# Designing a minibinder for a DUF86 protein

The target is a DUF86 domain-containing protein from a Betaproteobacteria bacterium.

Target sequence: MNVEELKRRAITFEEELKAICDQSPEATAFAKYEPIVEVIRRAKAGQIVGPEQIPGMHYWHFETEILWKYEAMAEAFSRFSLLLSGLER

Starting binder: DDEREEVIEELKEIMEEFAEEVEKRKEDGELSKEELKEFFEEYAGDLKDIFEEYEDDPELVKGVDNTWILFFLFIRKVRRNQ

Structure prediction before any mutation:
């Protein structure tokens, strides 16, 4: 696990979440979704030592358009998730 | 087991079919965000069906989640390169 790169991607993802947070009730809910907040915190603290999955993402993928509406945030999420999941080395 | 392996293969096929159809449509010109979204939603339905059937199997849920990550990565690459 590349802990330093994951930290950098977590910082970027957090910045993009903050940027969209006040733009809609849906964006606020996503930016405050506890599993995302918690995994970002751990990544920034260097506490993620192996691949993980963010719980409950099926709701955001299937029941919302959140990753289609906010493209810079979606890019940051994708890069963070790719490394977090272990799909990228 | 054999059933898990069959579902993992189905996830791979869904991703492969999506990628092939996107490449085929790109031959006719640039794909808009809206076109990619409509096309993606068809394949997203297949992923949702698999998730709903196997949501109690952590390894298959991981497979579904990983397929979503790959879909968005691929879509973003396509949009960036146009």
């Amino acid at each position: 696990m590349n802990v330093e790169e994951l930290k950098r991607r977590a910082i970027t993802f957090e910045e993009e979440l903050k940027a969209i947070c006040d733009q809609s009730p849906e964006a606020t809910a996503f930016a405050k979704y506890e599993p995302i907040v918690e995994v970002i915190r751990r990544a920034k603290a260097g506490q993620i030592v192996g691949p993980e999955q963010i719980p409950g993402m099926h709701y955001w993928h299937f029941e919302t358009e959140i990753l289609w509406k906010y493209e810079a945030m979606a890019e940051a999420f994708s890069r963070f998730s790719l490394l977090l999941s272990g799909l990228e080395r | 087991d054999d059933e898990r392996e069959e579902v993992i293969e189905e996830l791979k096929e869904i991703m492969e079919e999506f990628a092939e159809e996107v490449e085929k449509r790109k031959e006719d010109g640039e794909l808009s965000k809206e076109e990619l979204k409509e096309f993606f939603e068809e394949y997203a339905g297949d992923l949702k069906d698999i998730f709903e059937e196997y949501e109690d199997d952590p390894e298959l849920v991981k497979g579904v989640d990983n397929t979503w990550i790959l879909f968005f990565l691929f879509i973003r690459k396509v949009r960036r390169n146009q």

All structures and outcomes here are inferred from computer predictions, not measured.

## Helix 2 and neighbouring contacts on helix 3

Problem: In round 1, what happens when two binder lysines change together, as K37N and K48L?

Solution: The design is predicted to bind far more weakly. In the starting binder, K37 lies against target W68 and forms a salt bridge with target E65, while K48 does likewise with target F62 and E63. The variant cannot be placed reliably on the target, so its contacts are unknown and neither substitution can be singled out.

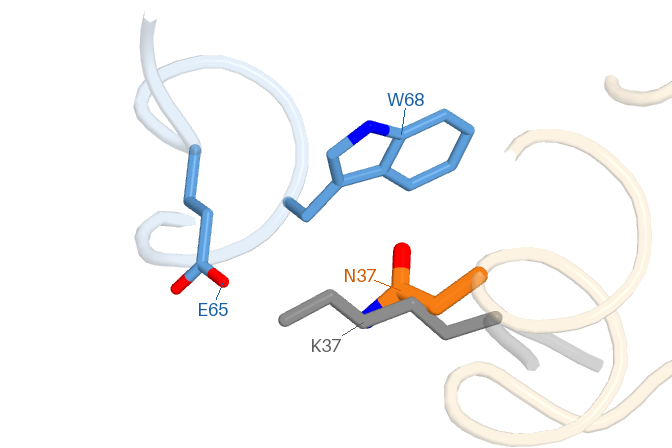
Binder K37N beside target E65 and W68, with the old side chain gray, the new one orange and target residues blue. The close-ups each come from a single predicted structure, whose polar contacts are dashed; the text counts only contacts that most of the models share.

Problem: Round 2 tries K62Q on helix 3. Can a neutral amide stand in for this lysine?

Solution: Computed binding goes down. Both side chains rest against target Q53, so the contacts do not explain the loss, though lysine's charge or reach may matter. The starting design remains the current lead.

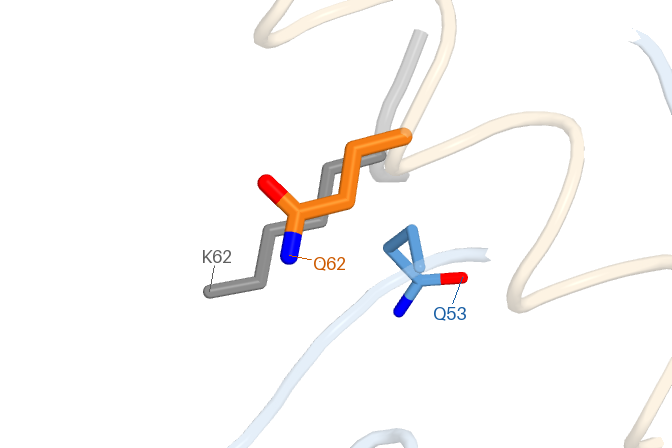
Binder K62Q next to target Q53.

Problem: How does the binder fare in round 3, with K37L and L47Y?

Solution: By the model, it is much less likely to bind, and no dependable complex emerges. Leucine cannot reproduce binder K37's charge pairing with target E65, and tyrosine may be too bulky where binder L47 meets target F62. Either could be responsible, and both are dropped.

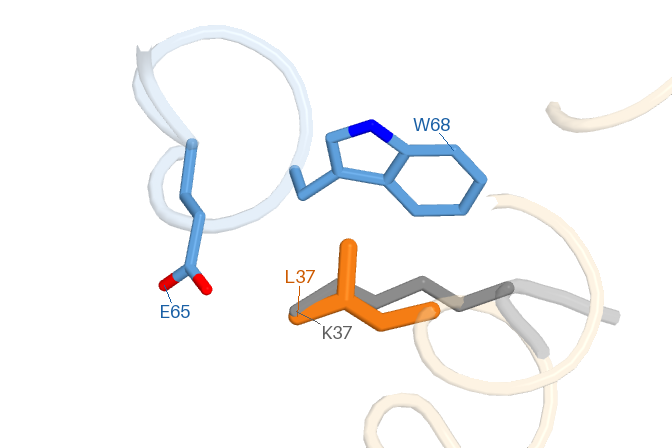
Binder K37L with target E65 and W68.

Problem: What does K48R, one positive side chain for another, do in round 4?

Solution: It is predicted to be harmless, with no clear gain. Arginine preserves the contact with target F62 and the salt bridge to target E63, and adds a hydrogen bond to the F62 backbone. That bond apparently buys little, and the current lead keeps K48.

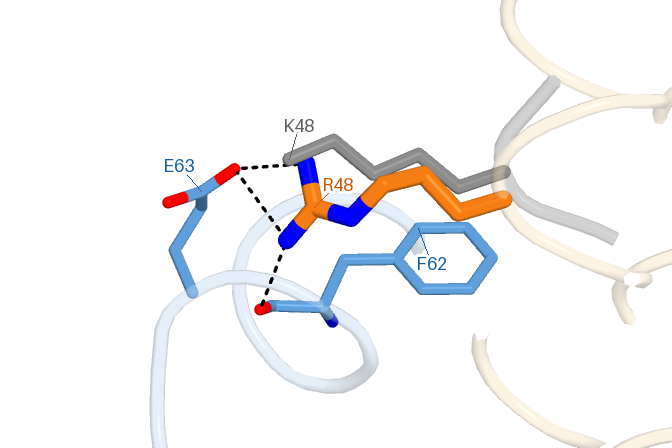
Binder K48R beside target F62 and E63.

Problem: Round 5 combines L47D with L70I. What follows from replacing these two leucines?

Solution: Computed binding falls sharply, leaving no trustworthy arrangement to inspect. In the current lead, binder L47 touches target F62 and binder L70 touches target L87. Burying a charged aspartate against an aromatic ring is usually costly, which makes L47D the likelier culprit, but the pairing leaves that unproven.

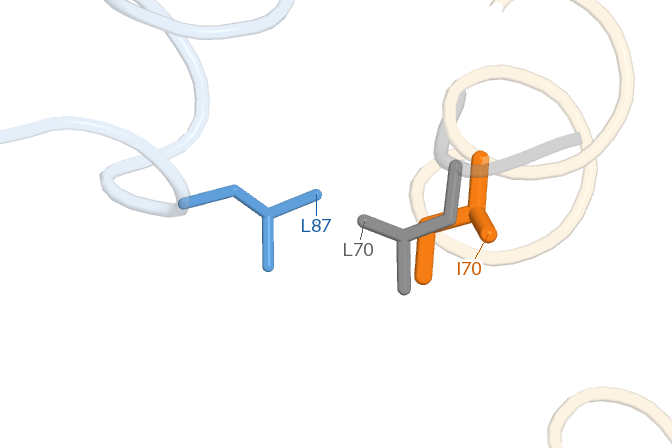
Binder L70I near target L87.

## The early turns of helix 3 and the scaffold behind them

Problem: In round 6, D65F exchanges an acid for an aromatic ring. Which way does the prediction move?

Solution: The design is predicted to bind more tightly and becomes the current lead. Binder D65 only grazes target Q53 and I54, whereas F65 settles against target M57, H58, H61 and F62. This largely aromatic patch probably favors a ring it can bury over a carboxylate that prefers water.

Nearby contacts shift too. Binder K62 reaches target S85, and binder N66 moves its hydrogen bond from target Q53 to S85. Binder I69 leaves target S81 and L87 and picks up H61.

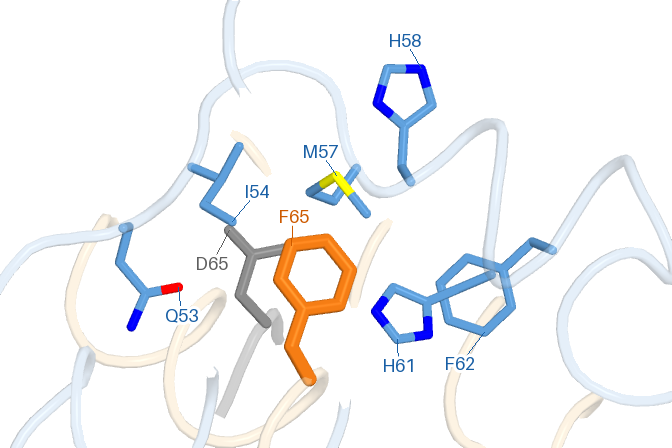
Binder D65F among target Q53, I54, M57, H58, H61 and F62.

Problem: What comes of placing K62I and V64F close by in round 7?

Solution: The pair is predicted to be very harmful, and the binder's placement becomes uncertain. In the current lead, binder K62 contacts target S85 and binder V64 contacts target F62. Isoleucine may suit that polar neighbour poorly, or phenylalanine may crowd the space that valine fills.

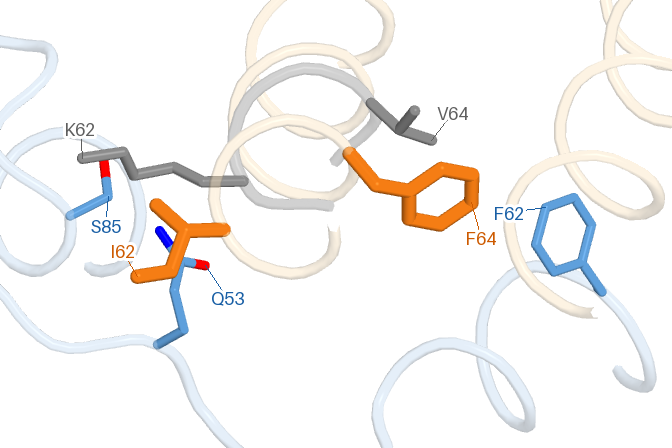
Binder K62I and V64F with target Q53, F62 and S85.

Problem: Round 8 moves to helix 1. What effect do L11I and K12E have?

Solution: Computed binding goes up, and both join the current lead. Neither position keeps a steady contact with the target before or after, so the interface offers no explanation. An effect on the binder's own packing or charge balance is possible.

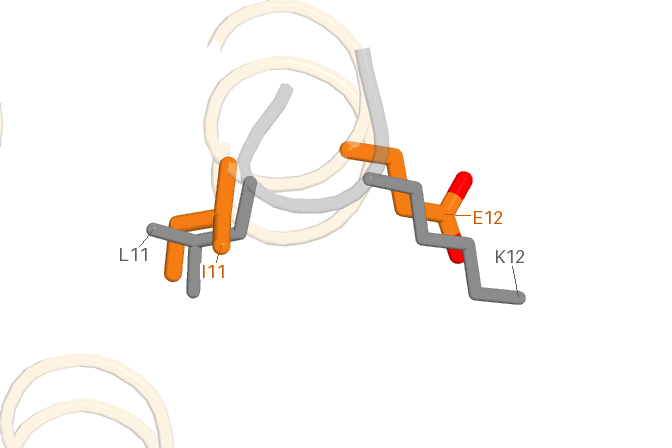
Binder L11I and K12E, with no target residue near enough to draw.

## The binding face across helices 2 and 3

Problem: In round 9, K48R returns alongside L73R. How are two arginines received?

Solution: The design is predicted to bind much more weakly. Binder R48 still touches target F62 but lacks the bridge to E63. Binder R73 retains leucine's contact with target S78 and pairs with target E75, yet also sits near the positive target R79. Amid other shifts, binder L47, W68 and F72 lose nonpolar contacts.

Since K48R alone is neutral in round 4, suspicion falls on L73R. Repulsion and disturbed packing may outweigh its new salt bridge.

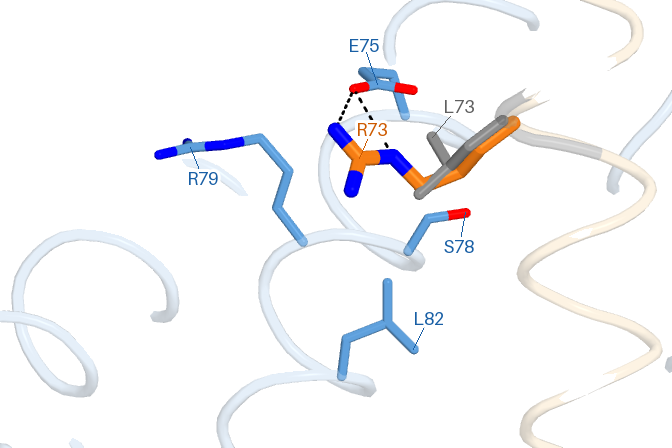
Binder L73R among target E75, S78, R79 and L82.

Problem: What does the larger side chain of L36F bring in round 10?

Solution: It brings a steep drop in computed binding. Binder L36 has no lasting target contact, and F36 merely brushes target W68. Although some contacts form elsewhere, binder V64 loses target F62, binder F65 loses target M57, and binder N66 switches its hydrogen bond from target S85 to Q53. The added bulk may alter how the helices sit.

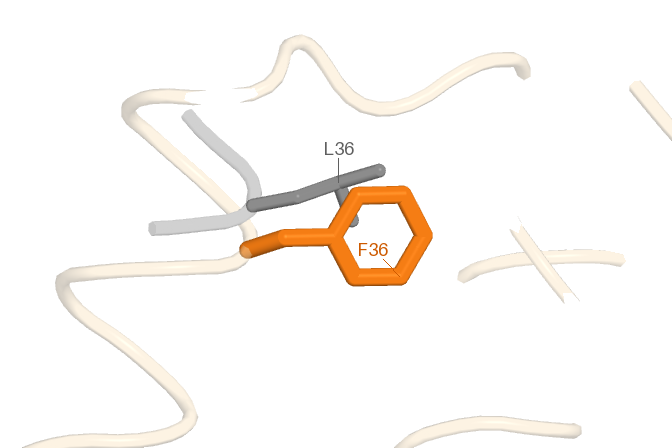
Binder L36F, with no target residue close enough to show.

Problem: Round 11 makes the single substitution N66R. How does arginine compare with asparagine?

Solution: This variant is far less likely to bind, by the model. Binder N66 hydrogen-bonds to target S85 and lies against target L87, while R66 only skims both. The short amide seems to fit a spacing that the long, charged side chain cannot.

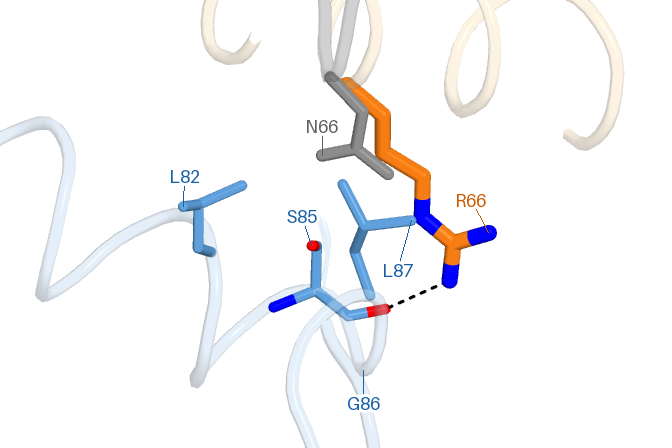
Binder N66R near target L82, S85, G86 and L87.

Problem: And what of N66D, similar in size to asparagine, together with K48S in round 12?

Solution: These substitutions are predicted to be strongly harmful. Binder D66 stays against target L87 but loses the hydrogen bond to S85, and binder S48 stays against target F62 without bridging to E63. Binder F51 and I69 also shed some contacts. The missing S85 bond echoes round 11, although the two substitutions cannot be separated here.

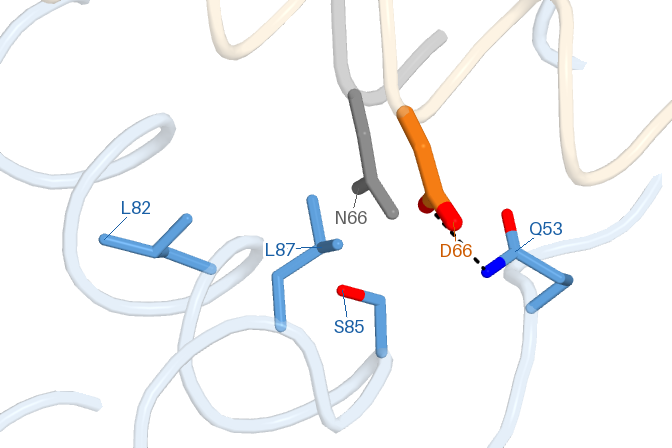
Binder N66D with target Q53, L82, S85 and L87.

Problem: Round 13 puts rings in place of two lysines, with K37H and K48Y. What is the result?

Solution: Computed binding is about unchanged, and the current lead stays. Both salt bridges vanish, as does binder F51's contact with target F62. However, binder H37 still lies against target E65 and W68, and binder Y48 against target F62. The bridges thus appear dispensable, perhaps because rings pack here in a way that round 1's asparagine and leucine cannot.

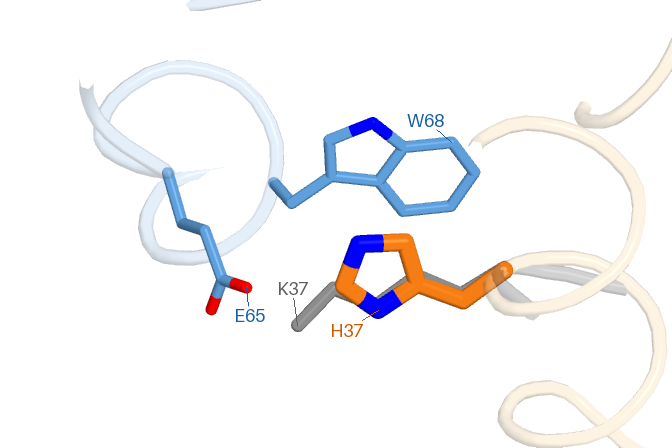
Binder K37H beside target E65 and W68.

## The middle of helix 3 and the charged rim

Problem: In round 14, I69N introduces a polar group and F72I removes a ring. How does the design respond?

Solution: It is predicted to bind more tightly, and both substitutions enter the current lead. Binder I69 touches target H61, S78 and L82; N69 keeps the latter two and hydrogen-bonds to S78. Binder F72 touches target L67, W68 and A74, whereas the smaller I72 meets A74 and S78.

Elsewhere, binder K33 trades its salt bridge with target E71 for a hydrogen bond to the backbone of target K69, and binder L70 leaves target L87. Satisfying the serine hydroxyl and trimming bulk may both improve the fit, but neither substitution earns the credit alone.

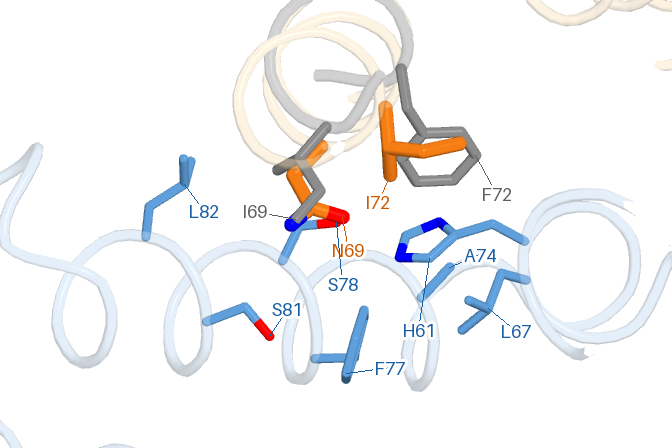
Binder I69N and F72I among target residues including H61, L67, A74, S78 and L82.

Problem: Round 15 trims two more binder rings, through F65A and W68V. What does the model make of that?

Solution: Computed binding drops steeply, and the model finds no convincing complex. Binder F65 covers target M57, H58, H61 and F62, while binder W68 covers target H61, F62 and L67. Alanine and valine probably leave much of this surface unfilled, though their separate costs are unknown.

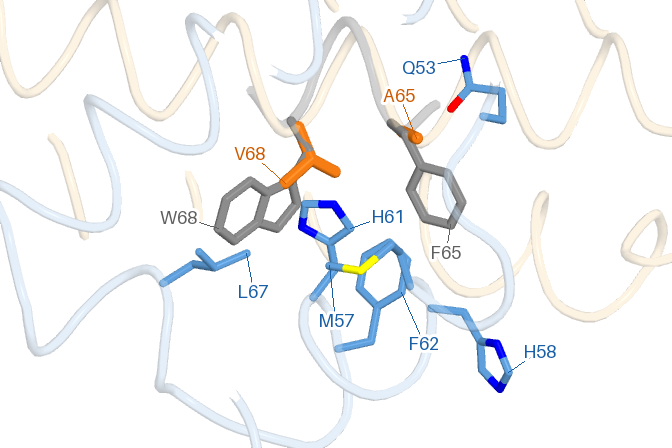
Binder F65A and W68V with target Q53, M57, H58, H61, F62 and L67.

Problem: What happens in round 16, when E41K reverses one charge and R80K conserves another?

Solution: The pair is predicted to make little difference and is not carried forward. Binder K41 replaces a like-charge encounter with target E65 by a salt bridge, and binder K80 maintains arginine's bridge to target E75. Water may screen these charges, or the two effects may cancel.

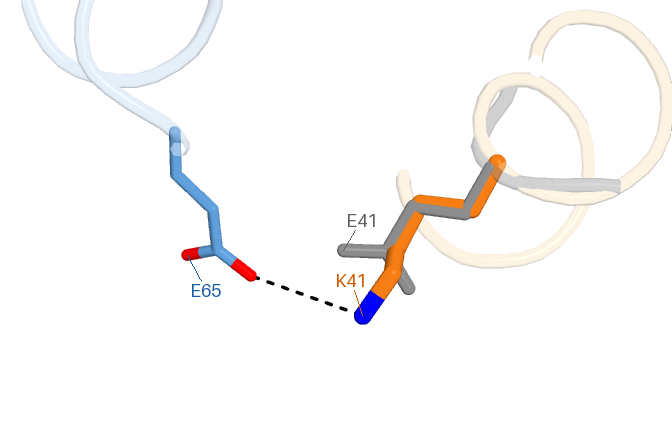
Binder E41K next to target E65.

## What this target wants from a binder

The best design is the current lead from round 14, carrying L11I, K12E, D65F, I69N and F72I. It is predicted to bind far more tightly than the start, with a confidently modelled interface.

Final binder: DDEREEVIEEIEEIMEEFAEEVEKRKEDGELSKEELKEFFEEYAGDLKDIFEEYEDDPELVKGVFNTWNLFILFIRKVRRNQ

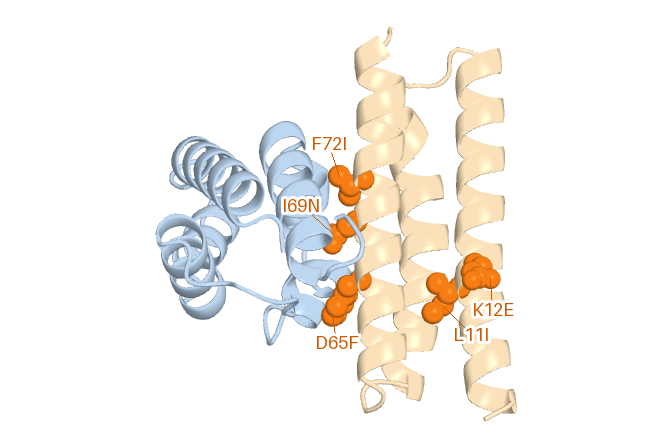
The whole final complex, with the target pale blue, the binder pale orange and side chains that differ from the start as orange spheres.

The predictions favor nonpolar coverage of target M57, H58, H61 and F62, supplied by aromatic binder residues F65 and W68 with support from L47, F51 and V64. Along helix 3, they favor short amides at binder positions 66 and 69, which hydrogen-bond to target S85 and S78, beside aliphatic residues at 72 and 73. The evidence for N69 and I72 applies only to the pair, as does that for I11 and E12.

Around this centre, binder K33, K37, F40 and I75 contact target W68, while binder R76, R79 and R80 pair with target E71 and E75. Lysine is preferred to glutamine at binder position 62, whereas positions 37 and 48 accept either both lysines or histidine with tyrosine.

The predictions argue against extra bulk at binder position 36, arginine at 66 and probably 73, and shrinking 65 and 68 together. More tentatively, they disfavor aspartate at 47 or 66. An added salt bridge or hydrogen bond is no guarantee of better computed binding, which seems to depend on how well the surrounding side chains fit.